The binder covers an exposed strand of the cell division protein FtsZ from Bacteroidaceae, along with the helix and sheet face that flank it. It is a minibinder of 94 residues. All structures and binding effects here are computed, and none is measured.

Target sequence: MEDYGYLVNEHEIECFSHSSSTDELVIRVKEVLDKLGEDLLNSSIDFERFVMIIEYNSQNELMMNEMNPIHEFIVKFVKDKKMCWGLSQHDDIEGVKITLVASK

Starting binder: SLSEEERLFYEVVDEVFEELGLSPEDVTLEEMFEVSFRVVKKLRERGVKNPKVAVAPVEFAPESGKLKNYLLPPAFSDPEEAIEKMKEYEKILQ

Co-folded model of the target and the binder:
Amino acid sequence: MEDYGYLVNEHEIECFSHSSSTDELVIRVKEVLDKLGEDLLNSSIDFERFVMIIEYNSQNELMMNEMNPIHEFIVKFVKDKKMCWGLSQHDDIEGVKITLVASK
Amino acid sequence: SLSEEERLFYEVVDEVFEELGLSPEDVTLEEMFEVSFRVVKKLRERGVKNPKVAVAPVEFAPESGKLKNYLLPPAFSDPEEAIEKMKEYEKILQ
């Protein structure tokens, strides 16, 4: 018989991921971030560490003005907690995909 | 004992900081986004297939917009590994 209680409370890690293939550049990022924000608001865990992994199609490159919604997301949800981000360009994905890994 | 790919990565990072006129000790979150963006572009120009960059760990100071502490590792290969690496980097920066 496994003790379920201690497994639930031990350094939980959640991974949230969403994609958008819309042609509108800033909107594609905002759509994904809205969904990630919902994931965080629906979670009962008060996360302390965040990793944001941003993957985008090499033929529809991420533009600097698309970082503005990301900055706003960080201010709103990460605040003064710890985070990493990564950018990765791929030939074989459509649009943009943002993965948020969060832990205590 | 850096690999050729790792040497290229850090060469590109150095180039980007020089081109932007940035000092690594005095950068904002927005400036680090710019650095990250340019590193990916330069790596692609150098022939790297899936160019990547990461910034970790970062303590963001919303009031000043400045980064407190950070490292510029090449890349995370796996989301869950990234959390473990982040914890390792926190210990190094203490």

Each round changes the parent, meaning the best binder so far.

Problem: True or false: with lysine 87 to glycine, the binder no longer binds as well as the parent.

Solution: False; predicted binding is about the same, and the parent stays. Lys87, in the binder's third helix, rests against target Arg49. Glycine gives up that contact, which appears dispensable.

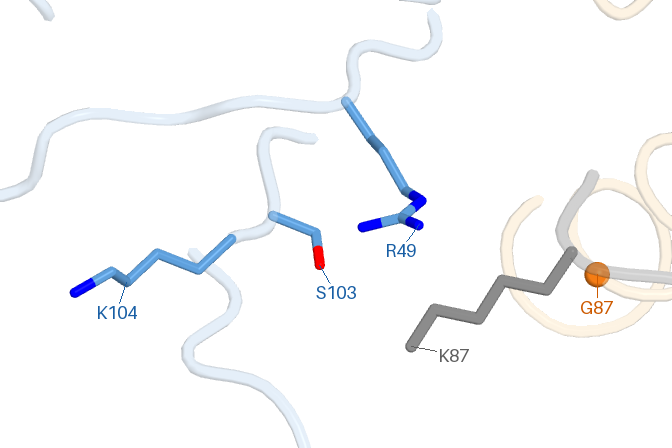
Lysine 87 to glycine near target Arg49, with the old side chain gray, the new residue orange and the target blue. These views use one predicted model apiece and draw its polar contacts as dashes; only those that persist from model to model count as bonds in the text.

Problem: Does phenylalanine 33 to methionine cost us any binding?

Solution: No, predicted binding improves, and this becomes the parent. From the binder's second helix, both side chains reach target Met67, Ile70 and Trp85, but methionine trades Met64 for His71 and Ile74. A flexible chain may follow this greasy groove better than a rigid ring.

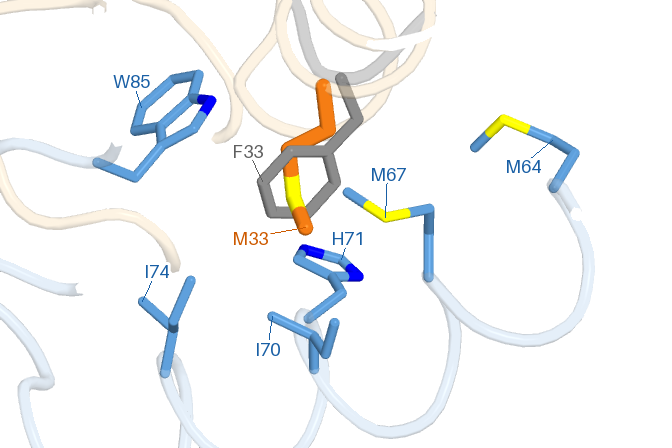
Phenylalanine 33 to methionine among target Met67, Ile70, His71, Ile74 and Trp85.

Problem: Would swapping the parent for the lysine variant, phenylalanine 37 to lysine, improve our binder?

Solution: No, it is a large predicted setback. The ring, on the second helix, lies against target Leu62, Met63 and Met64. Lysine offers only a hydrogen bond to the Leu62 backbone, probably poor payment for lost hydrophobic cover. Binder Met33 also loses much of its groove.

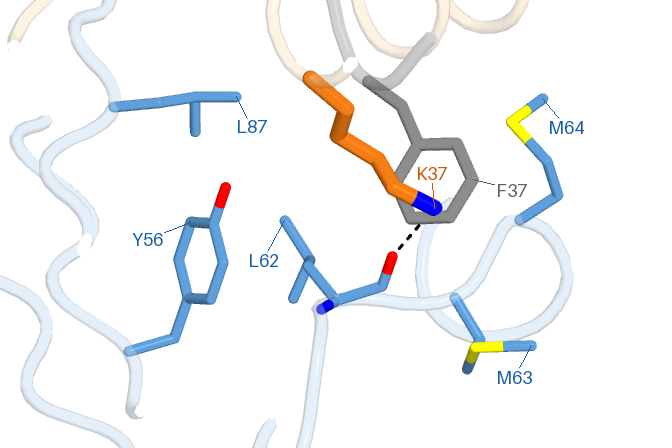
Phenylalanine 37 to lysine beside target Leu62, Met63 and Met64.

Problem: True or false: valine 40 to leucine with lysine 52 to methionine alters binding very little.

Solution: False; modelled binding deteriorates sharply. On the second helix, Leu40 keeps target Leu87 and adds Tyr56 and Ser88, while Met52 on the binder's strand touches target Ser88 as lysine did. The contacts do not explain the loss, and neither change can be blamed alone.

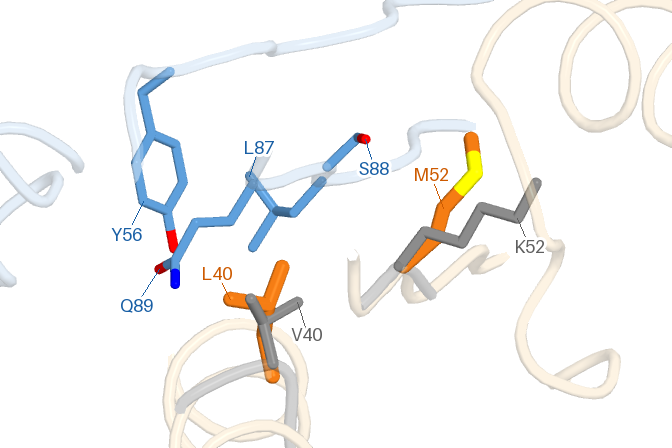
Valine 40 to leucine and lysine 52 to methionine near target Tyr56, Leu87 and Ser88.

Problem: Should we prioritize arginine 44 to glutamate when choosing binders to make?

Solution: No; expected binding falls. Arg44, on the second helix, hydrogen bonds to target Ser58. Glutamate bonds to target Gln89 instead, but brings negative charge close to target Glu61, which likely repels it.

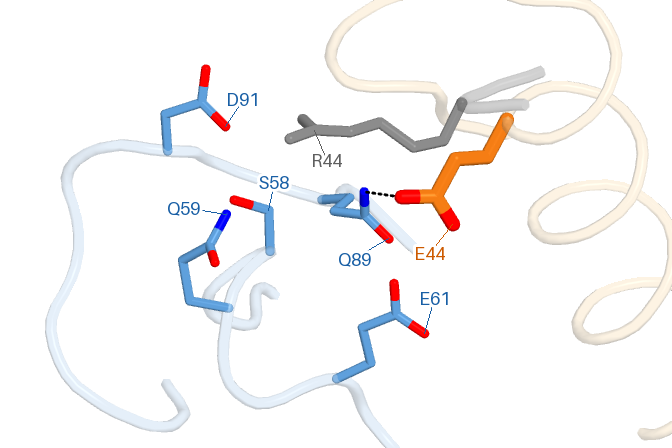
Arginine 44 to glutamate near target Ser58, Glu61 and Gln89.

Problem: Can you tell whether glutamate 34 to methionine improves or worsens binding?

Solution: It worsens predicted binding. Either side chain meets target Met64 from the second helix, so the greasier one finds no new partner. Elsewhere, binder Val58 loses its backbone hydrogen bond to target Met83, which may contribute.

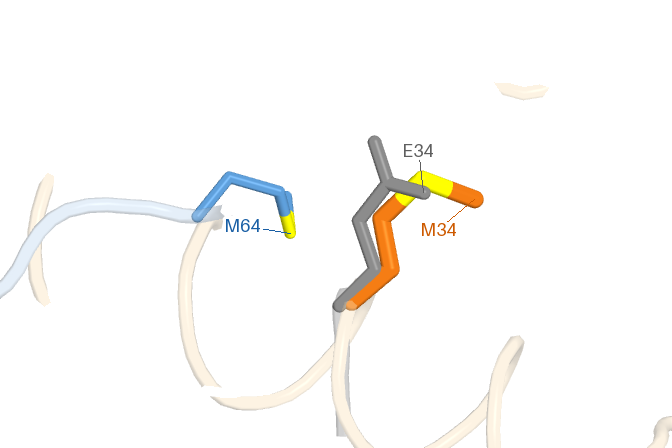
Glutamate 34 to methionine beside target Met64.

Problem: True or false: with valine 58 to tyrosine and proline 62 to glutamate, binding falls short of the parent's.

Solution: True, computed binding is weaker. On the binder's strand, Val58 pairs with the backbone of target Met83 and touches Trp85, while the binder's loop residue Pro62 meets target Asp80. Neither replacement holds a steady contact, and either loss could matter.

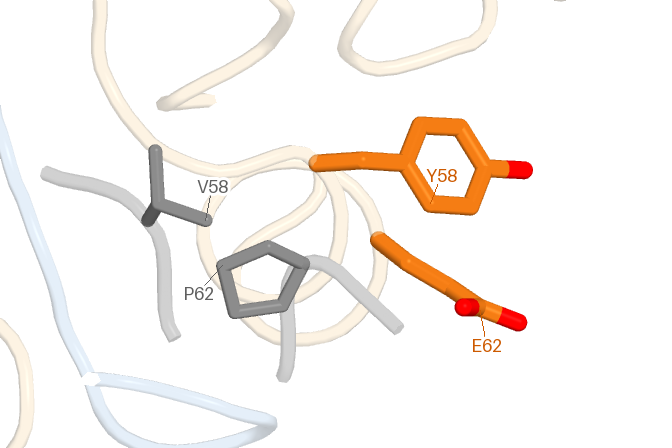
Valine 58 to tyrosine and proline 62 to glutamate, with the old binder laid over the new pose.

Problem: Do lysine 41 to arginine and proline 57 to valine together cost us anything?

Solution: No, they gain predicted binding, and both enter the parent. Arg41, on the second helix, preserves the salt bridge to target Glu61. Where proline only grazed the target strand, Val57 touches target Trp85 and takes over the backbone bond to Met83 from binder Val58. Valine has the amide hydrogen that proline lacks and may suit strand pairing better, though neither change is tested alone.

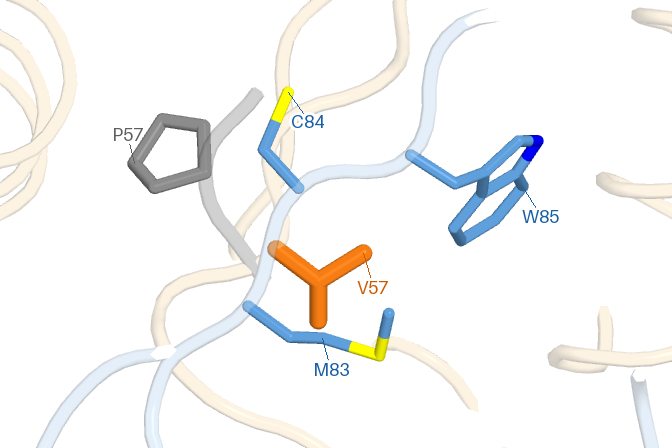
Proline 57 to valine alongside target Met83, Cys84 and Trp85.

Problem: Would adopting alanine 56 to glycine improve on the parent?

Solution: No, the modelled setback is large. The alanine methyl sits against target Cys84, whereas glycine hardly reaches it. Glycine probably leaves a gap and loosens the binder's strand.

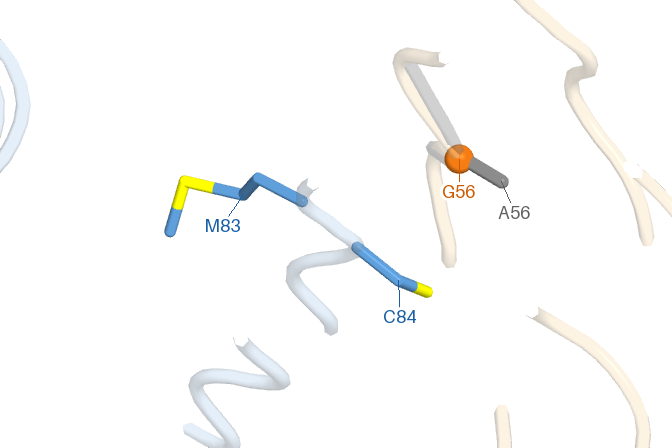
Alanine 56 to glycine opposite target Met83 and Cys84.

Problem: True or false: valine 55 to methionine makes little difference to binding.

Solution: False; predicted binding drops steeply. This strand position keeps its backbone bond and side-chain contact with target Trp85, but binder Met32 and Val57 both lose that tryptophan. The longer chain may disturb a close fit around the ring.

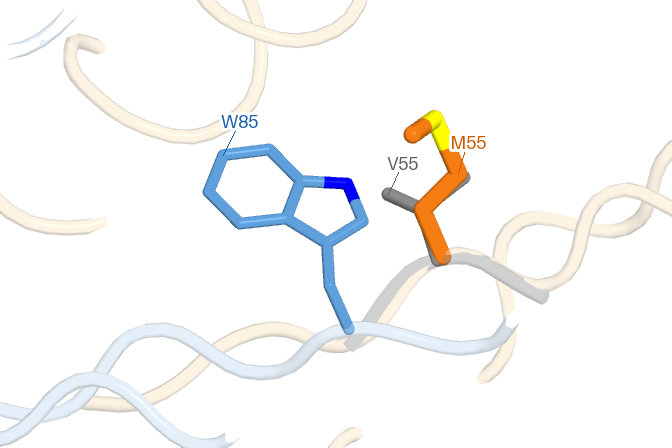
Valine 55 to methionine against target Trp85.

Problem: Does leucine 29 to serine deserve priority?

Solution: No; expected binding falls a long way. Leucine, on the second helix, contacts target His71 and Trp85. Serine hydrogen bonds to the histidine but leaves the tryptophan, suggesting that nonpolar bulk matters more here.

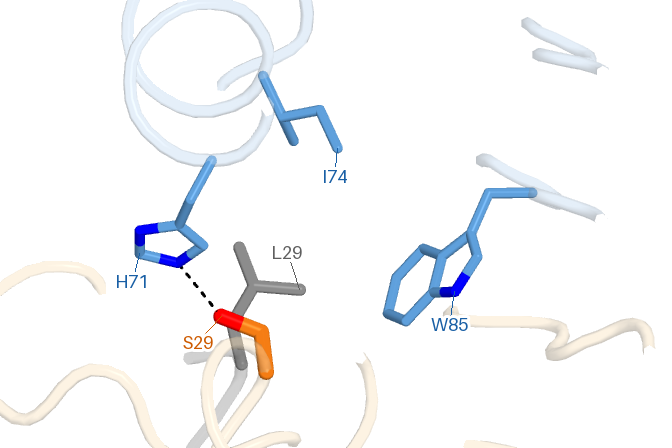
Leucine 29 to serine near target His71, Ile74 and Trp85.

Problem: Does valine 55 to aspartate improve or worsen binding?

Solution: It greatly worsens computed binding. Aspartate keeps valine's contacts with target Trp85 and adds a hydrogen bond, yet binder Val53, Ala56 and Val57 all lose contacts along the target strand. Burying a charge probably costs more than the bond returns.

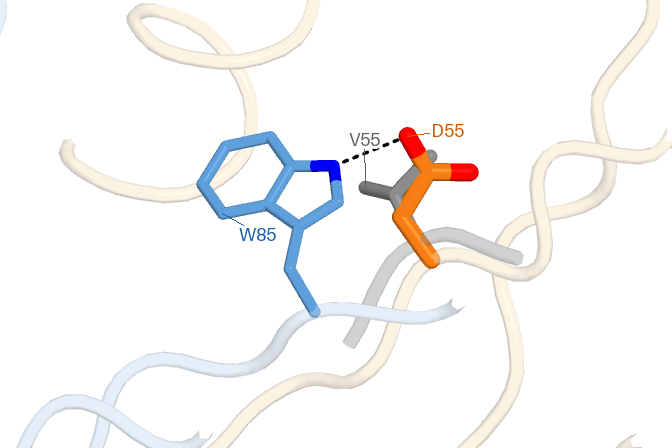
Valine 55 to aspartate against target Trp85.

Problem: True or false: with alanine 75 to methionine, the binder no longer matches the parent's binding strength.

Solution: False; it is predicted to bind better and becomes the parent. Ala75, in a binder loop, has no steady partner. Methionine reaches target Gly86, Leu87 and Ser88, plausibly filling space left open by the glycine's lack of a side chain.

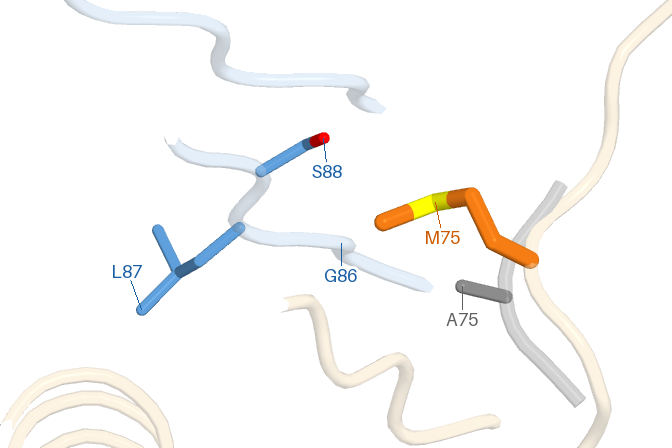
Alanine 75 to methionine by target Gly86, Leu87 and Ser88.

Problem: Is there a cost to alanine 56 to valine with serine 77 to aspartate?

Solution: Yes, modelled binding declines. Val56 still touches target Cys84, and binder loop position 77 has no steady contact either way. However, binder Met75, Phe76 and Pro79 lose target Leu87, Val51 and Cys15, respectively. Either change might displace that stretch.

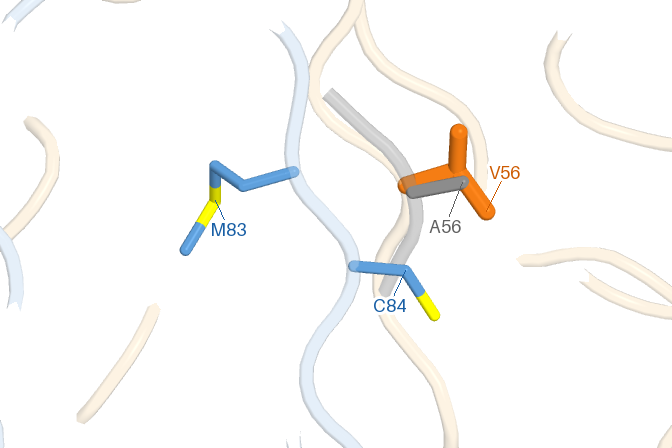
Alanine 56 to valine opposite target Met83 and Cys84.

Problem: Would a variant with valine 40 to tyrosine and valine 58 to tryptophan serve us better?

Solution: No, it is a severe predicted setback. Tyr40 keeps target Leu87 and adds hydrogen bonds to Tyr56 and Gln89, while Trp58 leans on target Lys82, which valine only brushed. But binder Pro51 loses its backbone bond to target Gln89, so the added bulk may pry the pairing open.

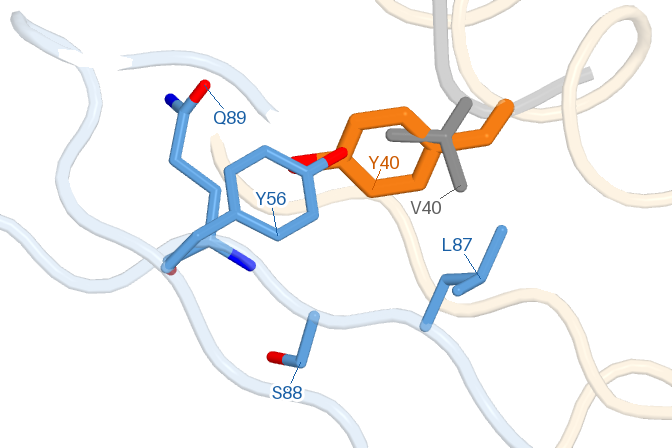
Valine 40 to tyrosine among target Tyr56, Leu87, Ser88 and Gln89.

Problem: True or false: valine 58 to serine with phenylalanine 60 to histidine leaves binding much as it is.

Solution: False; computed binding deteriorates badly. On the binder's strand, Ser58 loses valine's faint touch on target Lys82. Phe60 lies against target Lys79 and Asp80, but histidine only skims the latter. Lost nonpolar surface at either position could be responsible.

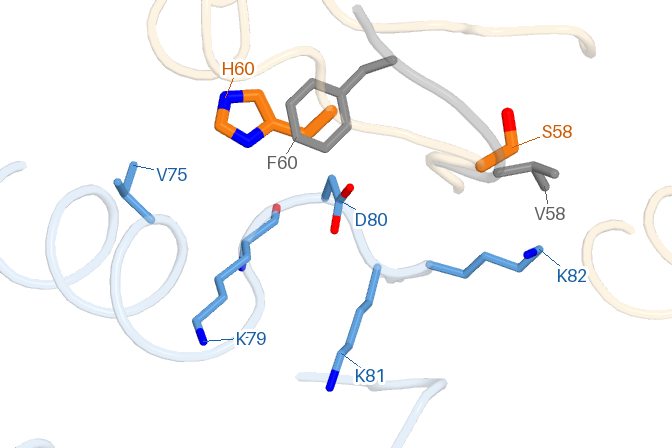
Valine 58 to serine and phenylalanine 60 to histidine near target Lys79, Asp80 and Lys82.

Problem: Should we prioritize arginine 44 to threonine with valine 55 to tyrosine?

Solution: No; predicted binding falls heavily. Thr44 hydrogen bonds to target Gln89 in place of Ser58. Tyr55 keeps the backbone bond to target Trp85 but no longer nestles against it. That fits a preference for valine at 55, although the two effects cannot be separated.

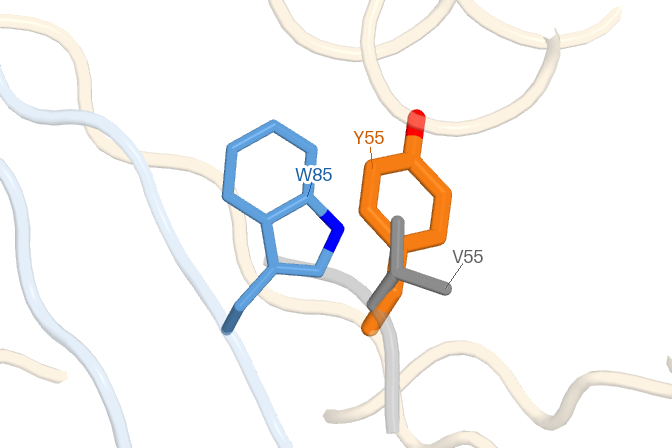
Valine 55 to tyrosine beside target Trp85.

The best design carries phenylalanine 33 to methionine, lysine 41 to arginine, proline 57 to valine and alanine 75 to methionine. It is predicted to bind far better than the start, with a confidently modelled interface.

Final binder: SLSEEERLFYEVVDEVFEELGLSPEDVTLEEMMEVSFRVVRKLRERGVKNPKVAVAVVEFAPESGKLKNYLLPPMFSDPEEAIEKMKEYEKILQ

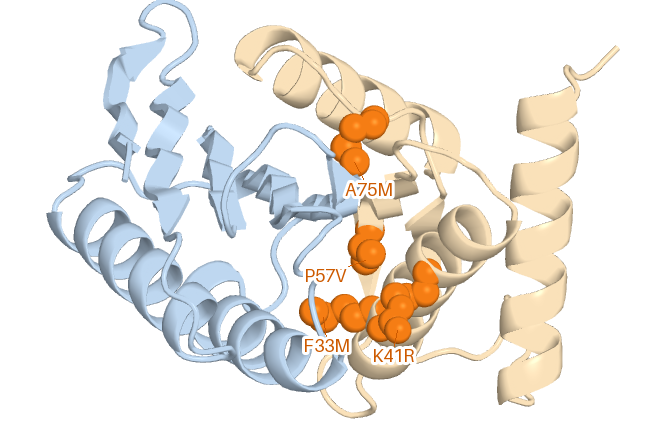
The final complex, with the target pale blue, the binder pale orange and the changed side chains as orange spheres.

What, then, does this target want? The predictions favor a binder whose Pro51, Val53, Val55 and Val57 pair backbone to backbone with target Gln89, Leu87, Trp85 and Met83, with compact nonpolar side chains at 55 and 56. They favor hydrophobic Leu29, Met33 and Phe37 on the binder's second helix, positive charge at 41 and 44 near target Glu61, and a long nonpolar side chain at 75.

They disfavor serine at binder position 29, lysine at 37, methionine at 34, an acid at 44, glycine at 56, and larger or charged residues at 55. Extra bulk at 40 and replacements at 58 also fare poorly, though only paired changes test them. On this surface, a new hydrogen bond is not predicted to make up for disturbed hydrophobic packing.